Engineer: The target is arsenate reductase: MSNITIYHNPACGTSRNTLEMIRNSGTEPTIIHYLETPPTRDELVKLIADMGISVRALLRKNVEPYEELGLAEDKFTDDRLIDFMLQHPILINRPIVVTPLGTRLCRPSEVVLEILPDAQKGAFSKEDGEKVVDEAGKRLK

The starting minibinder is: MSIRYRIALAKFIELVEIFKAMSPEERKAAKEEYYDLADNFEEKGFVELGRSLMFIVGKAANQ

How does it sit?

Analyst: All structures and binding outcomes here are computed, not measured. The binder's second helix supplies most contacts, with E32, D36, D39, E42 and E43 forming salt bridges to target arginines. Its third helix rests against target E127 and D128. Each step modifies the incumbent, the best design so far.

Engineer: Describe the change in predicted affinity from N40->S.

Analyst: It holds steady, so the incumbent stays. Serine keeps asparagine's hydrogen bonds to target R60 and the backbone of target N62, which may explain the tie. Binder E33 also gains a hydrogen bond to target N62.

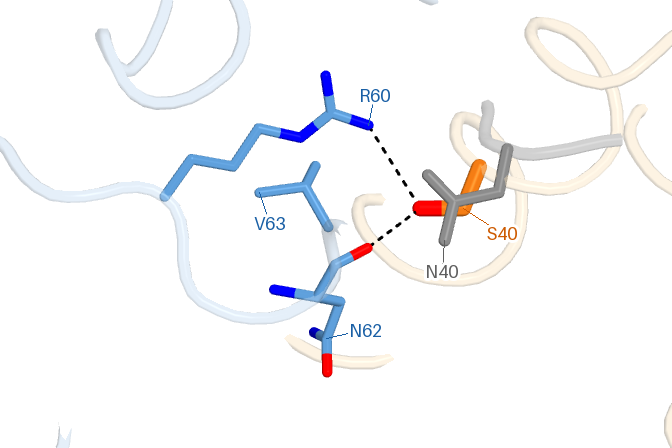
N40->S, with the old side chain gray, the new one orange, and target R60, N62 and V63 blue. Only one of the repeated predictions is pictured each time, with dashes for its possible hydrogen bonds; the text counts only contacts that most of the models share.

Engineer: Does E33->R hurt or help?

Analyst: It hurts predicted binding badly. This second-helix glutamate only grazes target N62, yet the variant has no reliable placement. A positive charge may be unwelcome near such an arginine-rich surface.

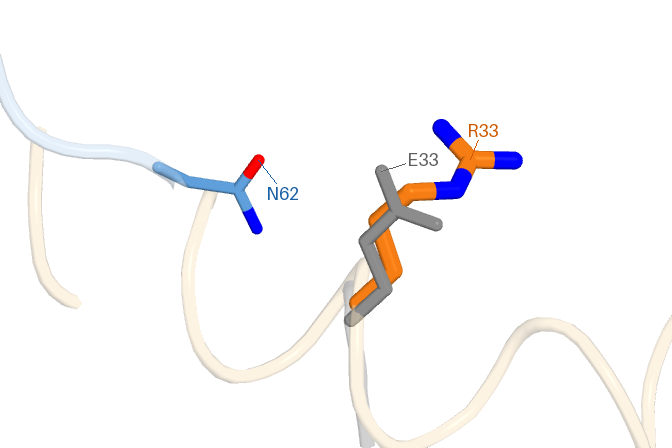
E33->R beside target N62.

Engineer: Do N40->T and F55->M together weaken or strengthen the association?

Analyst: They strengthen it in the prediction, and both enter the incumbent. T40 trades asparagine's hydrogen bonds for packing against target N62. On the third helix, M55 keeps phenylalanine's contact with target D128 but loses E127. Binder E33 gains a hydrogen bond to target N62. Neither substitution can be credited alone.

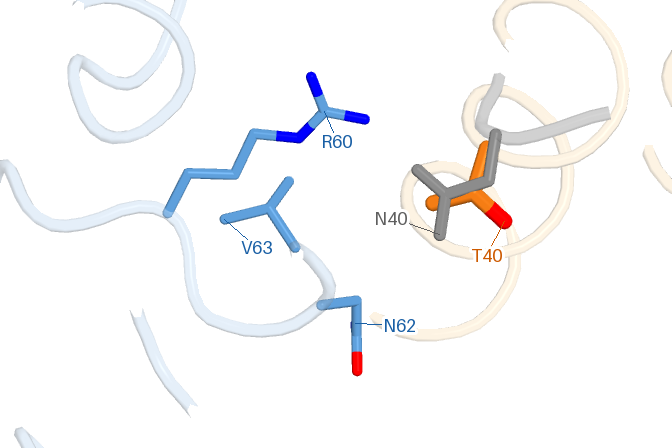
N40->T with target R60, N62 and V63.

Engineer: Are L37->Y and E43->H tolerated?

Analyst: No, much predicted affinity is lost. L37 lies against target N62, while E43 hydrogen-bonds to target N9 and pairs with R60. The variant cannot be placed confidently; added bulk, lost charge or both could be responsible.

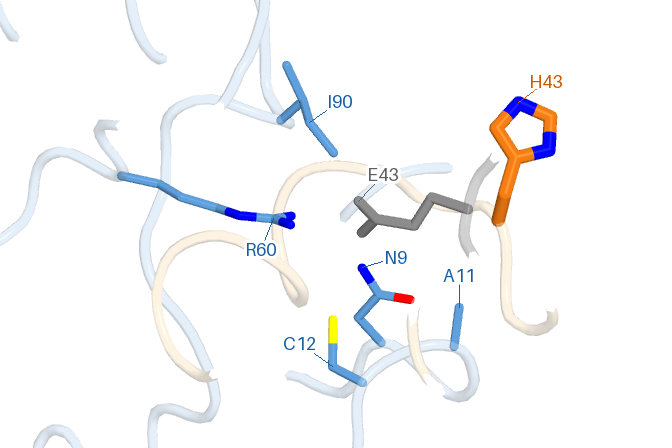
E43->H laid onto the earlier pose, near target N9, R60 and I90.

Engineer: Is binding enhanced by D39->R with R51->D?

Analyst: No, modelled binding is greatly diminished, with no dependable pose. D39 touches target C12, hydrogen-bonds to the G13 backbone and pairs with R94, so arginine there probably brings crowding and repulsion. Third-helix R51 sits near target R16, where an acid might help, but the pair hides any benefit.

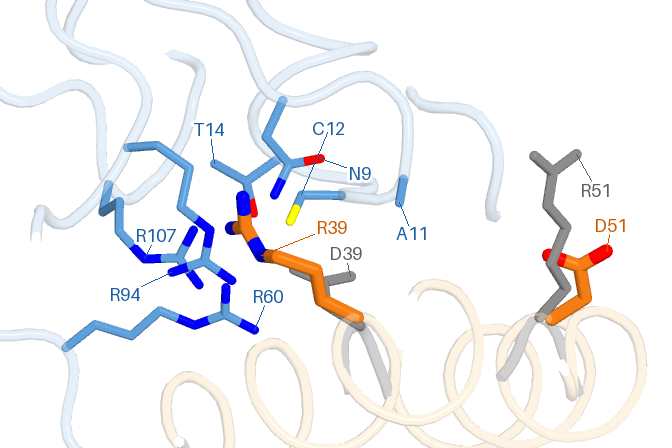
D39->R and R51->D laid onto the earlier pose, with target C12, R60 and R94.

Engineer: Can you tell me whether L37->H with D39->I damages the interface?

Analyst: Yes, binding is expected to suffer severely. No convincing arrangement emerges. Isoleucine cannot reproduce aspartate's polar contacts with target G13 and R94, and histidine may fit target N62 less well than leucine.

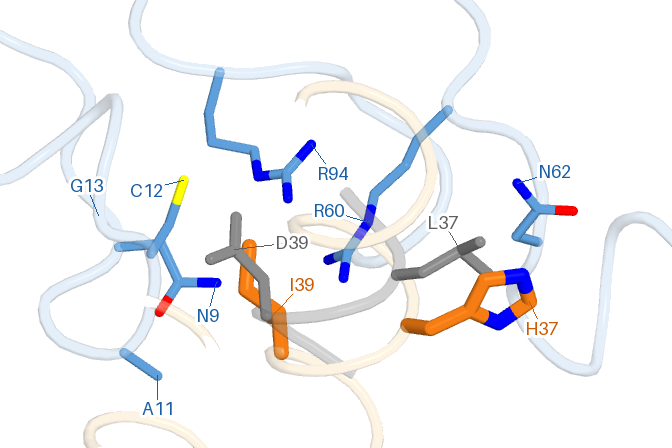
L37->H and D39->I with target C12, G13, N62 and R94.

Engineer: How does affinity change with E33->Y and K44->H?

Analyst: Predicted affinity falls. Y33 keeps the hydrogen bond to target N62 and adds packing, but H44, on the same helix, only brushes target E64 where lysine forms a salt bridge. That loss is a plausible cause, though it is not isolated.

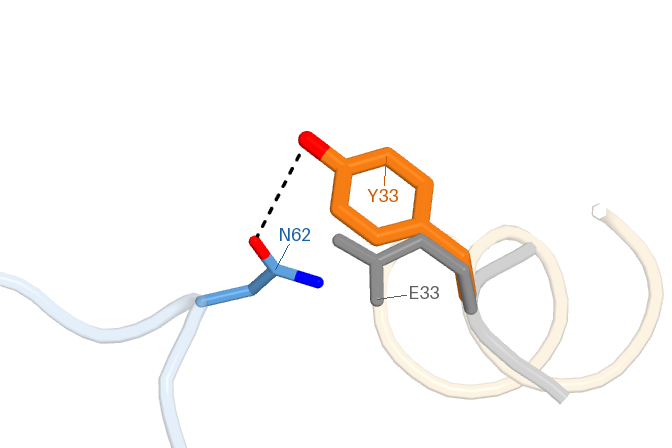
E33->Y beside target N62.

Engineer: Say whether A60->L hurts or helps.

Analyst: It helps predicted binding and joins the incumbent. Neither side chain at this third-helix position steadily touches the target, although binder N62 gains a hydrogen bond to target E130. Leucine may act indirectly by settling the helix, but the contacts do not establish that.

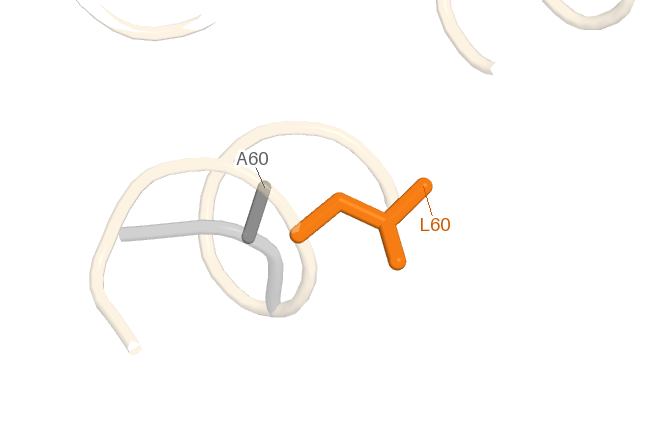
A60->L, with no target residue close enough to draw.

Engineer: Does E43->L weaken or strengthen the association?

Analyst: It greatly weakens the modelled association. Leucine rests against target I90 but gives up the bonds to N9 and R60. Binder K44 loses its salt bridge and E33 its hydrogen bond, while T40 swaps packing for hydrogen bonds. A hydrophobic contact seems a poor replacement for this acid.

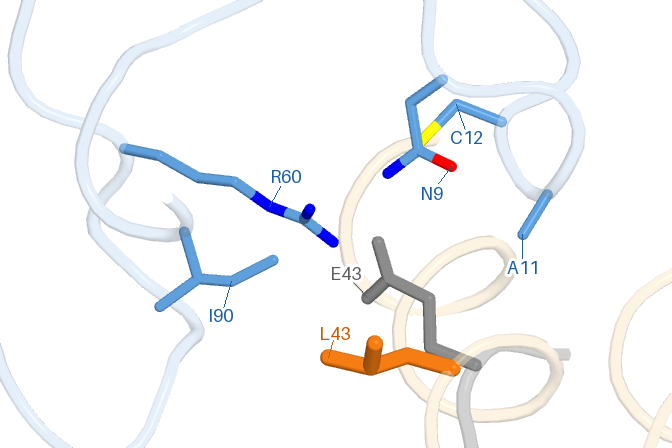
E43->L with target N9, R60 and I90.

Engineer: Are D39->M and E42->R tolerated without loss of affinity?

Analyst: No, computed affinity drops sharply, and the pose is uncertain. E42 lies against target A11 and pairs with R16, which arginine would probably repel. Methionine also removes the charge facing target R94, so either substitution could be at fault.

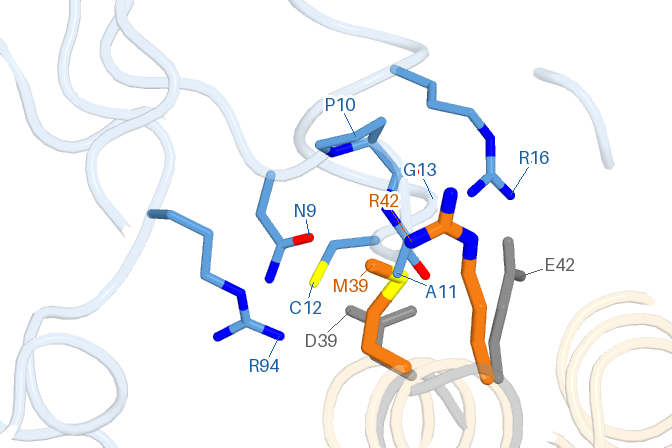
D39->M and E42->R laid onto the earlier pose, with target A11, C12, R16 and R94.

Engineer: Do K44->R and binder N62->E enhance binding?

Analyst: No, predicted binding is diminished. Arginine keeps the charge but loses lysine's salt bridge to target E64. Binder N62, on the third helix, packs and hydrogen-bonds with target E130, whereas glutamate puts like charges together. Both changes plausibly cost something.

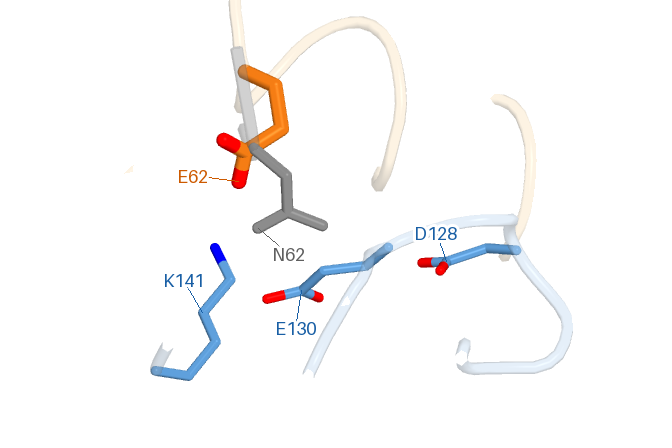
Binder N62->E with target D128, E130 and K141.

Engineer: Would L37->R damage the interface?

Analyst: Yes, modelled binding suffers heavily. Leucine's packing against target N62 gives way to no reliable pose at all, suggesting that a long, charged side chain fits poorly here.

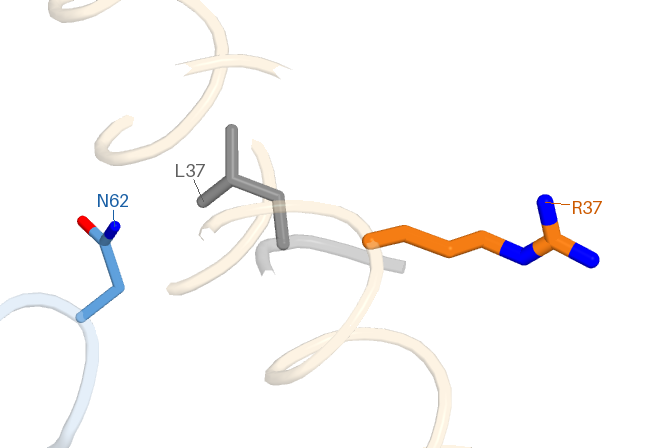
L37->R beside target N62.

Engineer: Describe what E33->I does to affinity.

Analyst: Predicted affinity falls steeply. Isoleucine only skims target N62, losing the hydrogen bond, and binder T40 loses its packing there too. Hydrogen bonding may matter, though the arginine result shows that polarity alone is insufficient.

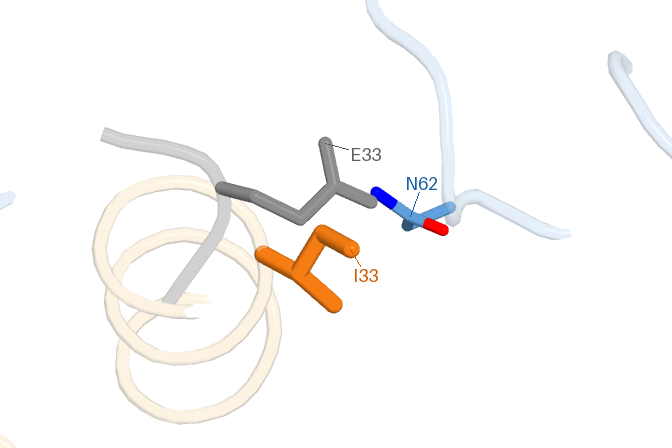
E33->I beside target N62.

Engineer: Do Y35->K and D36->Y hurt or help?

Analyst: They hurt greatly in the prediction, leaving no trustworthy placement. In the second helix, Y35 hydrogen-bonds to target D128, while D36 pairs with target R60 and R94 and hydrogen-bonds to target N62. Disrupting that network probably explains the loss, but the two effects cannot be separated.

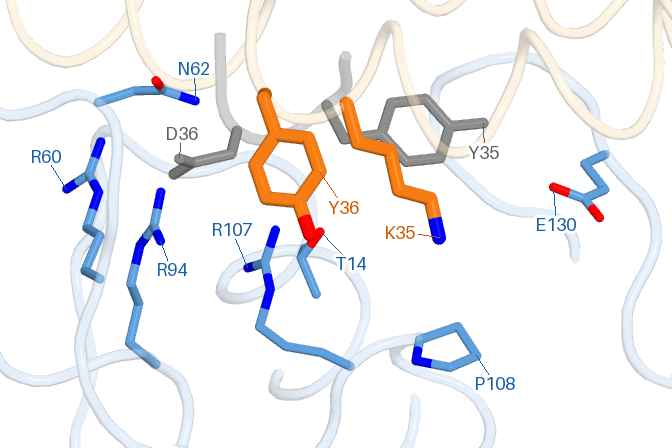
Y35->K and D36->Y with target R60, N62, R94 and R107.

Engineer: Does D39->W weaken or strengthen the association?

Analyst: It weakens the computed association severely, and no clear pose remains. Tryptophan is probably too large for the space aspartate occupies among target C12, G13 and R94.

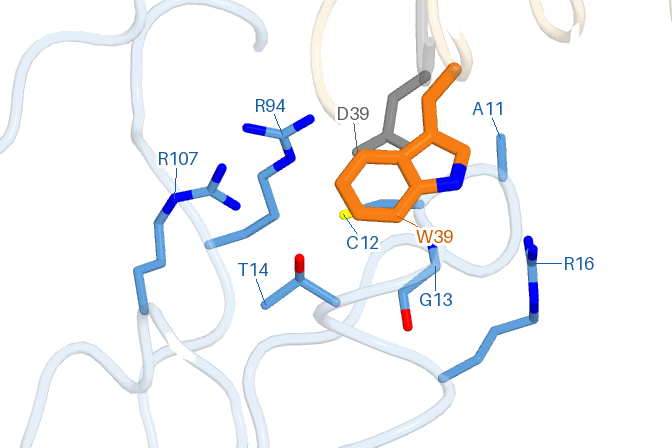
D39->W with target C12, G13 and R94.

Engineer: Is D39->S tolerated?

Analyst: Yes, predicted affinity even improves, and the incumbent takes the serine. It still touches target C12, replaces the R94 salt bridge with a hydrogen bond, and bonds to the backbone of A11 instead of G13. Small size and hydrogen bonding appear to matter more here than charge.

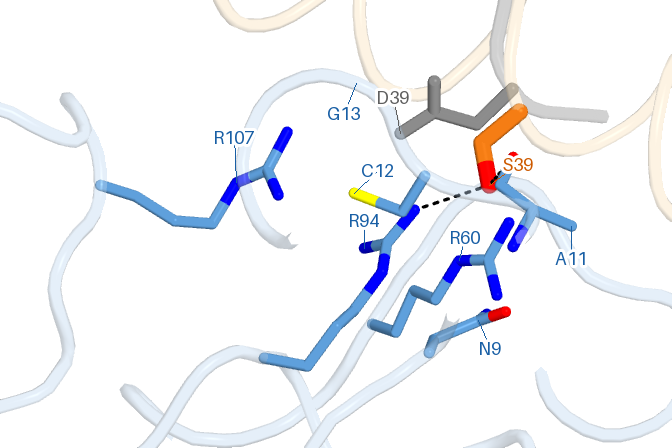
D39->S with target A11, C12, G13 and R94.

Engineer: Is binding enhanced by S39->Q with T40->H?

Analyst: No, it is predicted to be much diminished, with no settled pose. S39 fits against the target loop carrying A11 and C12, and T40 against target N62. Either larger replacement may crowd those contacts.

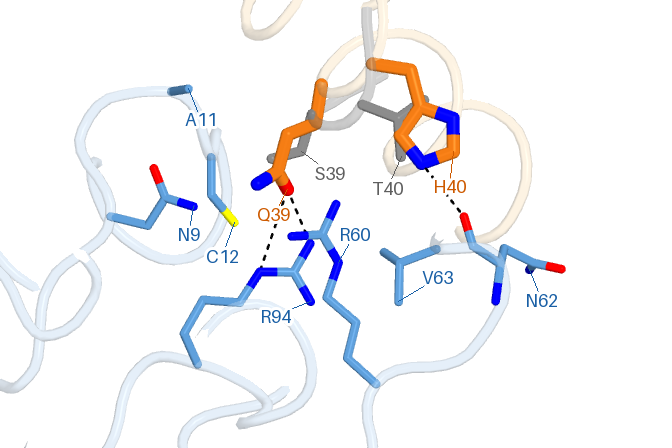
S39->Q and T40->H with target A11, C12, N62 and R94.

Engineer: Which design is best overall?

Analyst: The one carrying D39->S, N40->T, F55->M and A60->L, which is predicted to bind far better than the start and has a confidently modelled interface. Its sequence is: MSIRYRIALAKFIELVEIFKAMSPEERKAAKEEYYDLASTFEEKGFVELGRSLMMIVGKLANQ

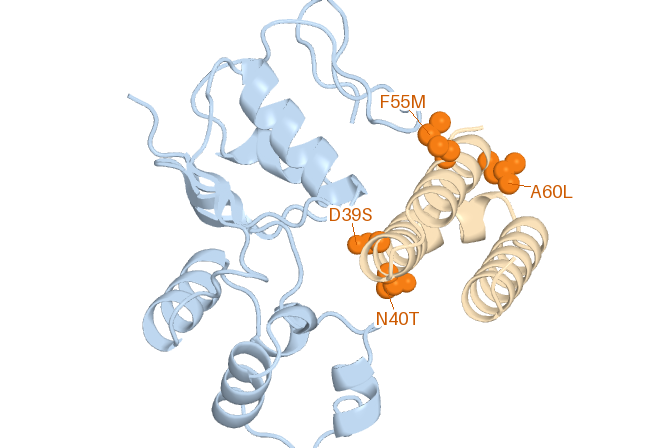
The final complex, with the target pale blue, the binder pale orange and side chains that differ from the start as orange spheres.

Engineer: What does this target want from a binder?

Analyst: The predictions favor an acidic second helix facing the target's arginines: binder E32 with R107, D36 with R60 and R94, E42 with R16, and E43 with R60. Of these, only E43 is tested alone. Binder position 39 suits a small hydrogen-bonding side chain, with serine ahead of aspartate. Binder E33, L37 and T40 surround target N62 with a hydrogen bond and compact packing, while binder Y35 and K44 reach target D128 and E64.

On the third helix, the predictions favor leucine at 60, a neutral amide at 62 and methionine at 55, though the last two are judged only in paired substitutions. They argue against bulk at 39, arginine at 33 or 37, and aliphatic replacements for the glutamates at 33 and 43.